Variants of a minibinder against a bacterial DNA-binding protein

The target is a bacterial DNA-binding protein, or possibly one domain of it. Its binding site is a mostly helical surface with an adjoining loop, where charged side chains lie among hydrophobic ones.

Target sequence: MVSTAFADVLESVREAGTSRFSATNVADALGLQYQDLATLAGVHRNTLRTHPESPRLQAALRELMRVLSAATVVQPDTARAFFMVKNEPIPAFHHKTLLQLVQEGRTDDAIDYLESISAGFTG

Starting design, an 87-residue minibinder: MFEGLSASDRFLARAQSAEFDDFLERQRRRGPGNLDEYEARFAAEILPDASPASRRIMRLFLRYLRERGGVDAASAKRAIAEFRASQ

Predicted structure:
């Protein structure tokens, strides 16, 4: 289920004809400004346009998309899953959002959380 | 091999198989080579910035390709196509 629905999202955020993620498409899907995405990825904002294939940028986008993928298991509606990732504070992480965890390099913590709340529900 | 992966690990396998497929196509255009050479180049160009999870899944994927007879670009791309069709 999630892999099929998320496969459509995954293709929608790729640069056409390539395997790389489009930073602008990912930002649009999450409702992030370019500056916010660049900060999350640890790159200058020009990098999004001048070096879209940057390994640092692509690694950060891959980690973010990994969290989005796990979120769609919990919340199959992709718009609501993305809203949750961006906005919902998590008490166990001092009210940080999943997006903040990714920015802090704590993507595995975000994944572990999402998998813990989906384990007794998925069917 | 990939049947027990979590959604996040399956995402990495799917994303990185596409990335490696594109990489192999670029390497094929530069001349003959083998999977060991391609893996070394991929590690040098892509993996230094990859997360531990991404590295772990890539290692699993490369093992899969070798087990499916992927020894050169053409045979590796065929194995990748089979993997992606099964997803």
């Amino acid at each position: 289920m999630v892999s099929t629905a998320f496969a459509d999202v995954l293709e929608s955020v790729r640069e056409a004809g390539t395997s790389r993620f489009s930073a602008t498409n990912v930002a649009d899907a999450l409702g992030l400004q370019y500056q916010d995405l660049a900060t999350l990825a640890g790159v200058h904002r020009n990098t999004l346009r001048t070096h879209p294939e940057s390994p640092r940028l692509q690694a950060a986008l891959r980690e973010l998309m990994r969290v989005l993928s796990a979120a769609t298991v919990v919340q199959p509606d992709t718009a609501r899953a993305f809203f949750m990732v961006k906005n919902e504070p998590i008490p166990a992480f001092h009210h940080k959002t999943l997006l903040q965890l990714v920015q802090e390099g704590r993507t595995d913590d975000a994944i572990d959380y999402l998998e813990s709340i989906s384990a007794g529900f998925t069917g | 091999m990939f049947e027990g992966l979590s959604a996040s690990d399956r995402f990495l396998a799917r994303a990185q198989s596409a990335e490696f497929d594109d990489f192999l196509e670029r390497q094929r255009r530069r001349g003959p080579g083998n999977l060991d050479e391609y893996e070394a180049r991929f590690a040098a160009e892509i993996l230094p910035d990859a997360s531990p999870a991404s590295r772990r899944i890539m290692r699993l994927f490369l093992r899969y390709l070798r087990e499916r007879g992927g020894v050169d670009a053409a045979s590796a791309k065929r194995a990748i196509a089979e993997f992606r069709a099964s997803q």

In the starting complex, helix 1 of the binder supplies much of the interface. Binder F11 sits against a target patch that includes L10 and M65, and binder E19 forms a salt bridge with target R62. Helix 2 and the loop after it reach target P55, R56 and E63. All structures and binding outcomes here are computed predictions, and experiments might show otherwise. Each candidate is made from the running best, initially the starting design, and compared with it.

Candidate 1. The mutation is R to Y at position 14, in helix 1, where the binder's arginine only grazes target A7 and L10. The main point is that it is predicted to weaken the interaction greatly, and it is not kept. The variant cannot be placed reliably on the target, so its contacts are unknown. A rigid aromatic ring may fit this edge of the interface less easily than a flexible arginine.

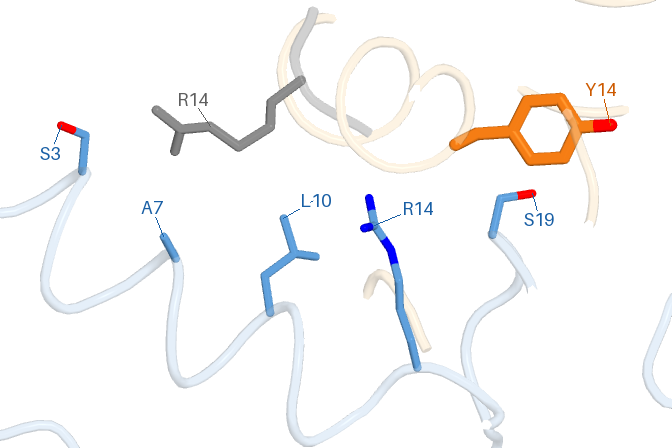
R to Y at position 14, overlaid on the earlier design's pose, with the old side chain in gray, the new one in orange and target S3, A7, L10, R14 and S19 in blue. Throughout, dashed lines are the polar contacts of just the one model drawn; some don't hold up in repeat predictions, and the text doesn't count them.

Candidate 2. A to W at position 53 replaces a helix 3 alanine that lightly contacts target R66 and D108. Following this mutation, the binder is expected to bind far more weakly, and the alanine stays. No dependable model of the complex emerges. The large indole probably needs more room than the methyl group leaves behind.

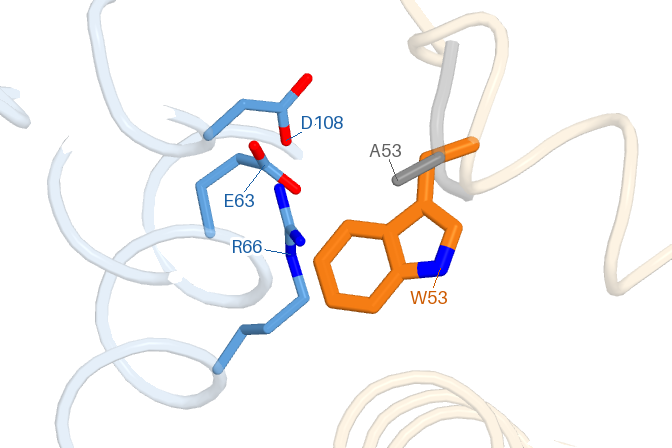
A to W at position 53, overlaid on the earlier design's pose, with target E63, R66 and D108.

Candidate 3. Two mutations are made together, D to T at position 49 and S to R at position 51. Binder D49, in helix 2, rests against target P55 and R56, while binder S51, in the following loop, touches and hydrogen bonds to target E63. The computed change in binding is a large decrease, and neither mutation is retained. The variant's position on the target is uncertain. Removing an acid near target R56 or losing the serine's hydrogen bond could each be costly, but this candidate cannot separate them.

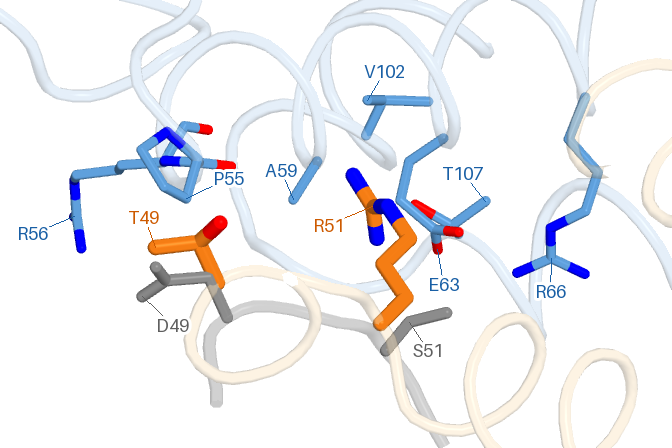
D to T at position 49 and S to R at position 51, overlaid on the earlier design's pose, with target residues including P55, R56, E63 and R66.

Candidate 4. S to R at position 51 is made alone, replacing the hydroxyl that bonds to target E63. With arginine in place, the binder appears in the prediction to fall far short of the running best, which stands. No trustworthy bound arrangement is found. Arginine could in principle pair with glutamate, but this loop seems to need a short side chain. This mutation could account for the loss in candidate 3, leaving the effect of binder T49 unknown.

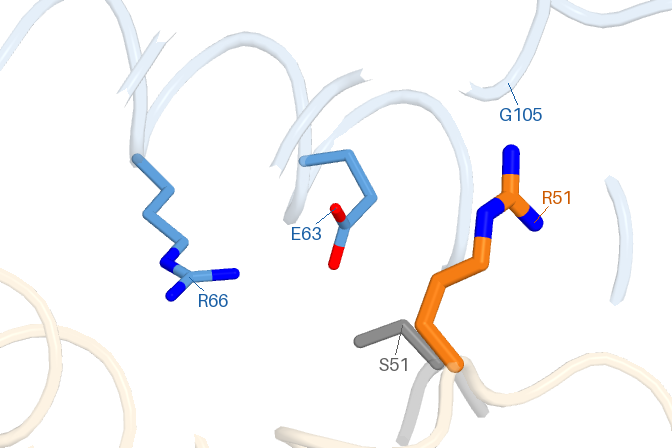
S to R at position 51, with target E63, R66 and G105.

Candidate 5. D to P at position 22 changes a helix 1 aspartate that hydrogen bonds to both the backbone and the side chain of target S19. The variant is predicted to bind much less strongly and is set aside. Its contacts cannot be assigned. Proline cannot reproduce the carboxylate's hydrogen bonds and lacks the backbone NH that a helix uses, so it may disturb both the interface and the fold.

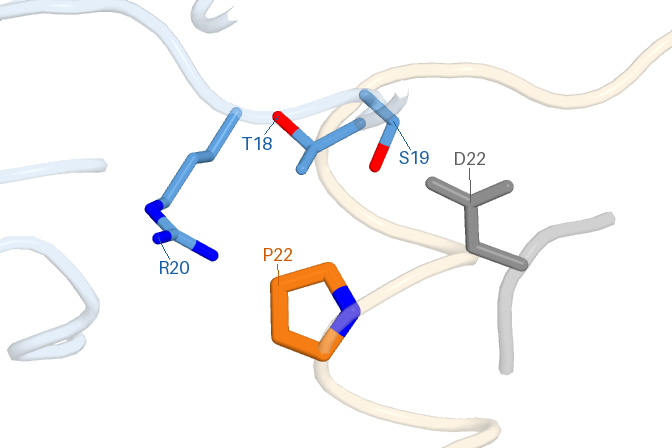
D to P at position 22, overlaid on the earlier design's pose, with target T18, S19 and R20.

Candidate 6. A to M at position 18 lengthens a helix 1 side chain that just brushes target R14 and S19. Of the two designs, the running best is the better predicted binder by a wide margin, and it remains. The variant has no well-defined placement. Methionine may crowd the target loop where alanine allows the helix to approach closely.

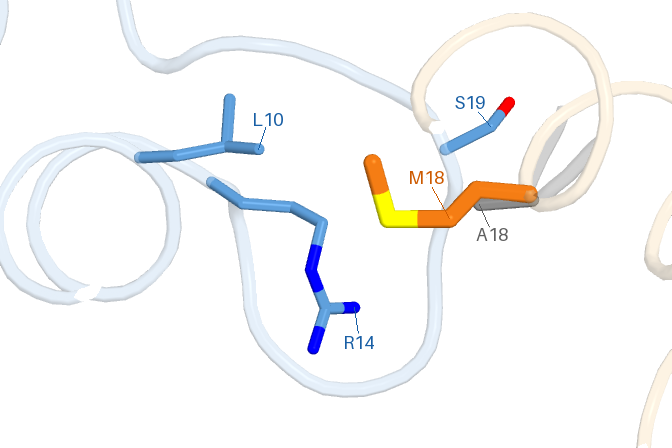
A to M at position 18, with target L10, R14 and S19.

Candidate 7. G to Y at position 69 alters a binder loop residue with no persistent target contact. The result to note is a greatly weakened interaction in the model, so the glycine is retained. The complex is too uncertain to inspect, and direct contacts do not explain the loss. Glycine permits backbone angles that other residues disfavor, and this loop may depend on that freedom.

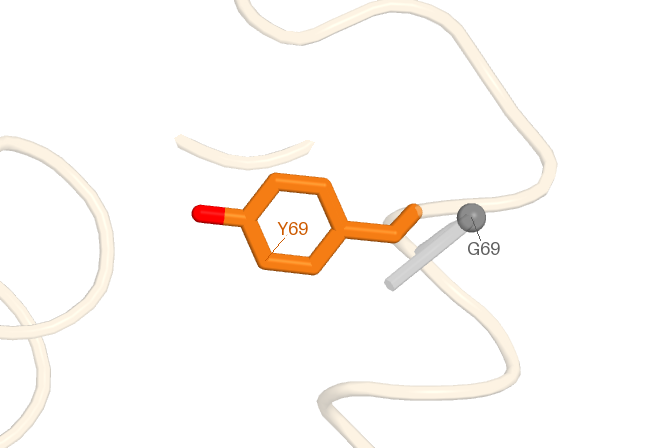
G to Y at position 69, with no target residue close enough to be drawn.

Candidate 8. A to W at position 50 affects the loop after helix 2, where the alanine makes marginal contact with target R62. After this mutation, computed binding is much weaker, and the candidate is dropped. No reliable binding geometry is obtained. As at position 53, tryptophan is plausibly too large, and here it might also displace the neighboring binder residues D49 and S51.

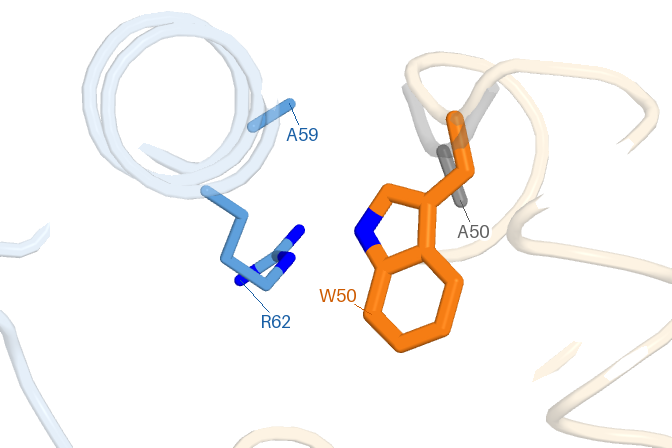
A to W at position 50, with target A59 and R62.

Candidate 9. R to E at position 26 reverses the charge of a helix 1 residue that has no sustained contact with the target. The predicted change in binding is an increase, and this candidate becomes the running best. Binder E26 makes no lasting contact either, so contacts do not account for the gain. Longer-range electrostatics may contribute, since the target site carries R14, R56, R62 and R66, as may relief of repulsion among the binder's own nearby arginines.

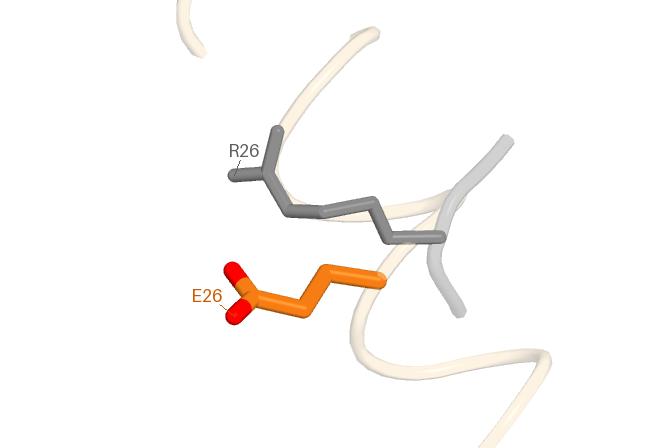
R to E at position 26, with no target residue near enough to be shown.

Candidate 10. S to R at position 51 is now made in the design carrying E26, where the serine still touches and hydrogen bonds to target E63. With this mutation in place, the modelled binder greatly underperforms the running best, and the serine stays. Again the variant cannot be positioned with confidence. The agreement with candidate 4 suggests a local problem of fit that the charge reversal at position 26 does not offset.

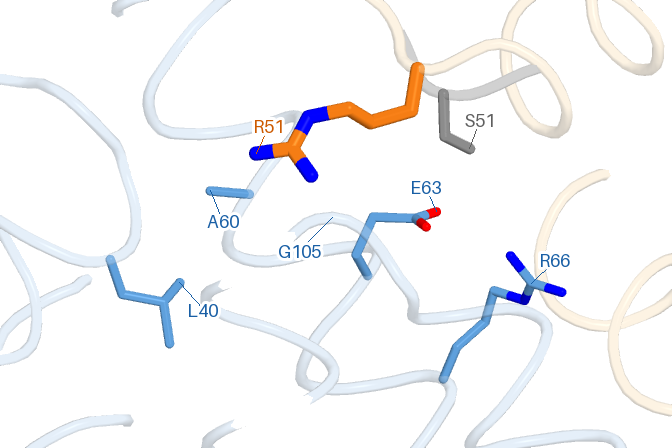
S to R at position 51, with target L40, A60, E63, R66 and G105.

Candidate 11. R to D at position 14 replaces the helix 1 arginine, which in the running best only skims target V2. The variant is expected to bind more strongly and is carried forward. Binder D14 forms a salt bridge with target R14, although binder R84 also comes near that like-charged residue. An acid probably suits this positive neighborhood better than the original arginine or the neutral tyrosine of candidate 1.

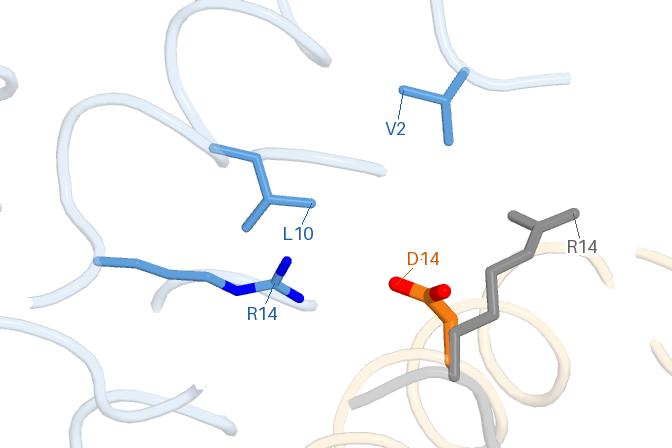
R to D at binder position 14, with target V2, L10 and R14.

Candidate 12. I to M at position 46 changes a helix 2 residue that lies against target P55. Between this variant and the running best, the stronger predicted binder is the running best, so the isoleucine is kept. Binder M46 still meets P55, and the contacts alone do not explain the decline. The branched, less flexible isoleucine may fit the proline ring at a lower cost in side-chain freedom.

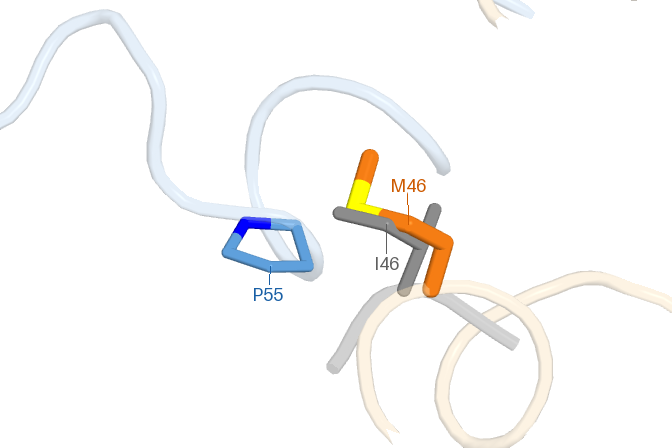
I to M at position 46, with target P55.

Candidate 13. D to W at position 14 is combined with E to Y at position 45. Binder D14 holds the salt bridge to target R14, and binder E45, in helix 2, has only glancing contact with target P55. The central finding is that the pair sharply weakens the predicted interaction, and both are discarded. There is no dependable complex to examine. Each mutation trades an acid for a bulky aromatic residue. Losing the salt bridge is a plausible cause, but neither mutation is tested alone.

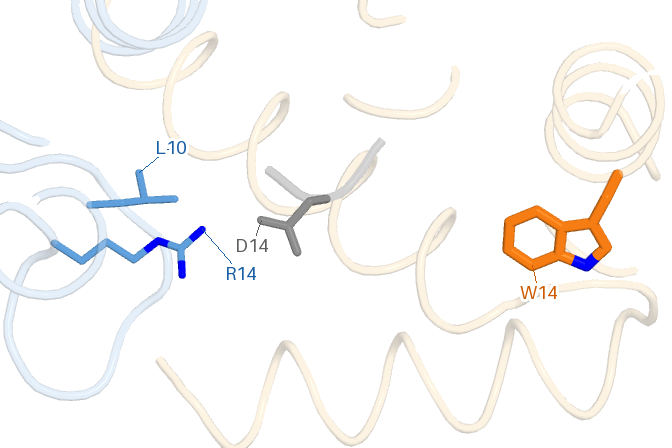
D to W at binder position 14, overlaid on the earlier design's pose, with target L10 and R14.

Candidate 14. A to Q at position 15 is combined with A to I at position 79. Binder A15, in helix 1, lightly touches target R14 and R62, while binder A79, in helix 4, has no regular target contact. Following these mutations, the binder is predicted to bind more strongly, and both enter the running best. Binder Q15 hydrogen bonds to target R14 and the backbone of target S19, and nestles against target F21 and R62. Binder I79 remains without a stable contact. The salt bridge from binder D14 to target R14 disappears, as does the unfavorable approach of binder R84. Glutamine has the length and the polar tip to span this part of the site, but its contribution is not isolated from any effect of I79 on the fold.

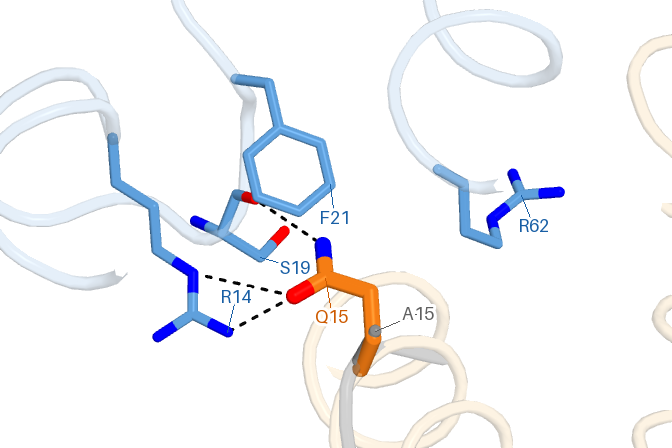
A to Q at position 15, with target R14, S19, F21 and R62.

Candidate 15. Y to W at position 64 changes a helix 3 residue that does not consistently touch the target. Computed binding shows essentially no change, and the running best keeps its tyrosine. Binder W64 also lacks a lasting target contact. Exchanging aromatic residues outside the interface probably disturbs little.

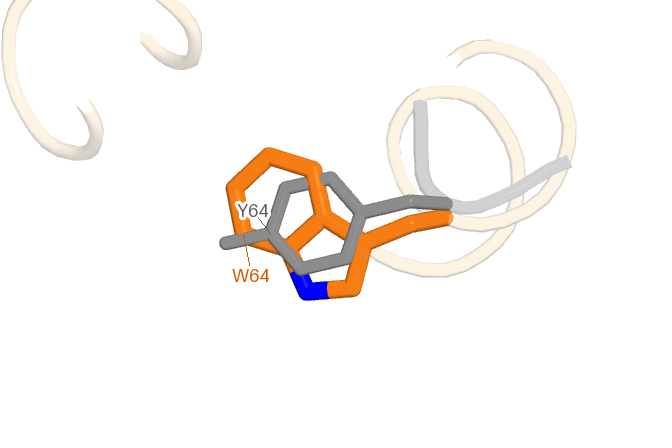
Y to W at position 64, with no target residue close enough to be drawn.

Candidate 16. L to Q at position 12 replaces a helix 1 leucine that lies against target R62 and R66. With glutamine in place, predicted binding falls far below that of the running best, and the mutation is rejected. Binder Q12 still touches target R66, but binder residues 12, 15 and 16 all lose their packing against target R62. Binder S8 exchanges its hydrogen bond to target R66 for one to target E115, binder S6 also bonds to E115, and binder R10 meets target M1. Leucine probably seats the helix against the nonpolar stems of the arginines, a role that a polar amide fills poorly.

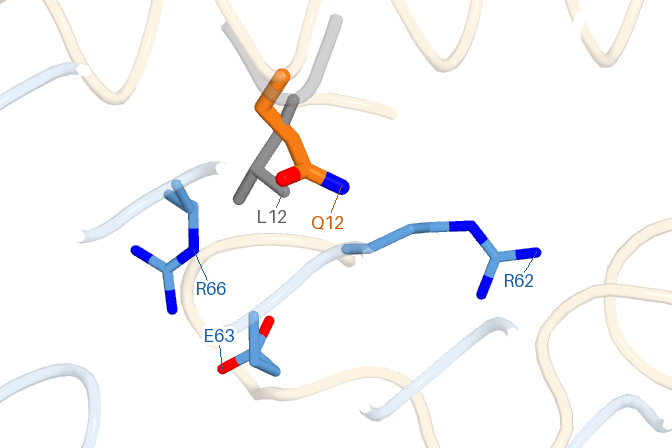
L to Q at position 12, with target R62, E63 and R66.

The best design overall is candidate 14, which is predicted to bind far better than the start and has a confidently modelled interface. It carries R to D at position 14, A to Q at position 15, R to E at position 26 and A to I at position 79.

Final sequence: MFEGLSASDRFLADQQSAEFDDFLEEQRRRGPGNLDEYEARFAAEILPDASPASRRIMRLFLRYLRERGGVDAASAKRIIAEFRASQ

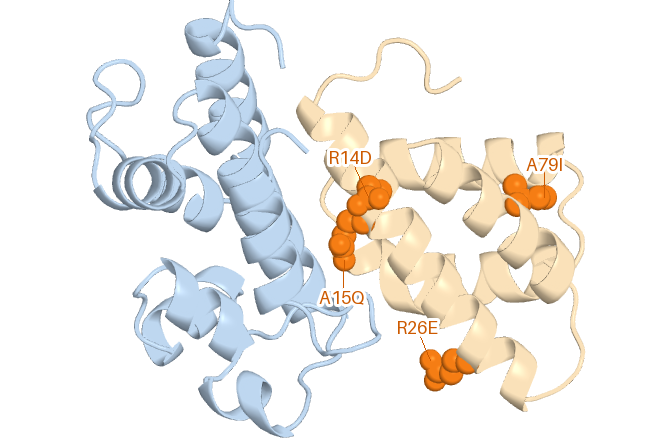
The whole final complex, with the target in pale blue, the binder in pale orange and the side chains that differ from the start as orange spheres.

The predictions favor a binder whose first helix combines nonpolar packing with well-placed polar groups. Leucine is preferred to glutamine at position 12, against target R62 and R66, and aspartate to proline at position 22, beside target S19. Glutamine at position 15, favored together with I79, links the target loop to target R62. The final model also places binder F11 against target L10, M65, R66 and S69, binder S8 against target R66 and I111, and binder Q16, E19 and S54 around target R62, although no candidate varies these positions. Further along the binder, the favored residues are a branched hydrophobic I46 on target P55 and a small hydrogen-bonding S51 at target E63, with binder D49 resting against target P55 and R56.

Acids are favored over arginine at binder positions 14 and 26, even though neither holds a steady contact in the final complex. The predictions argue against large side chains at positions 18, 50, 51 and 53, an aromatic ring at position 14, and tyrosine in place of the loop glycine at position 69. A small residue with little or no target contact is therefore not necessarily free to be enlarged.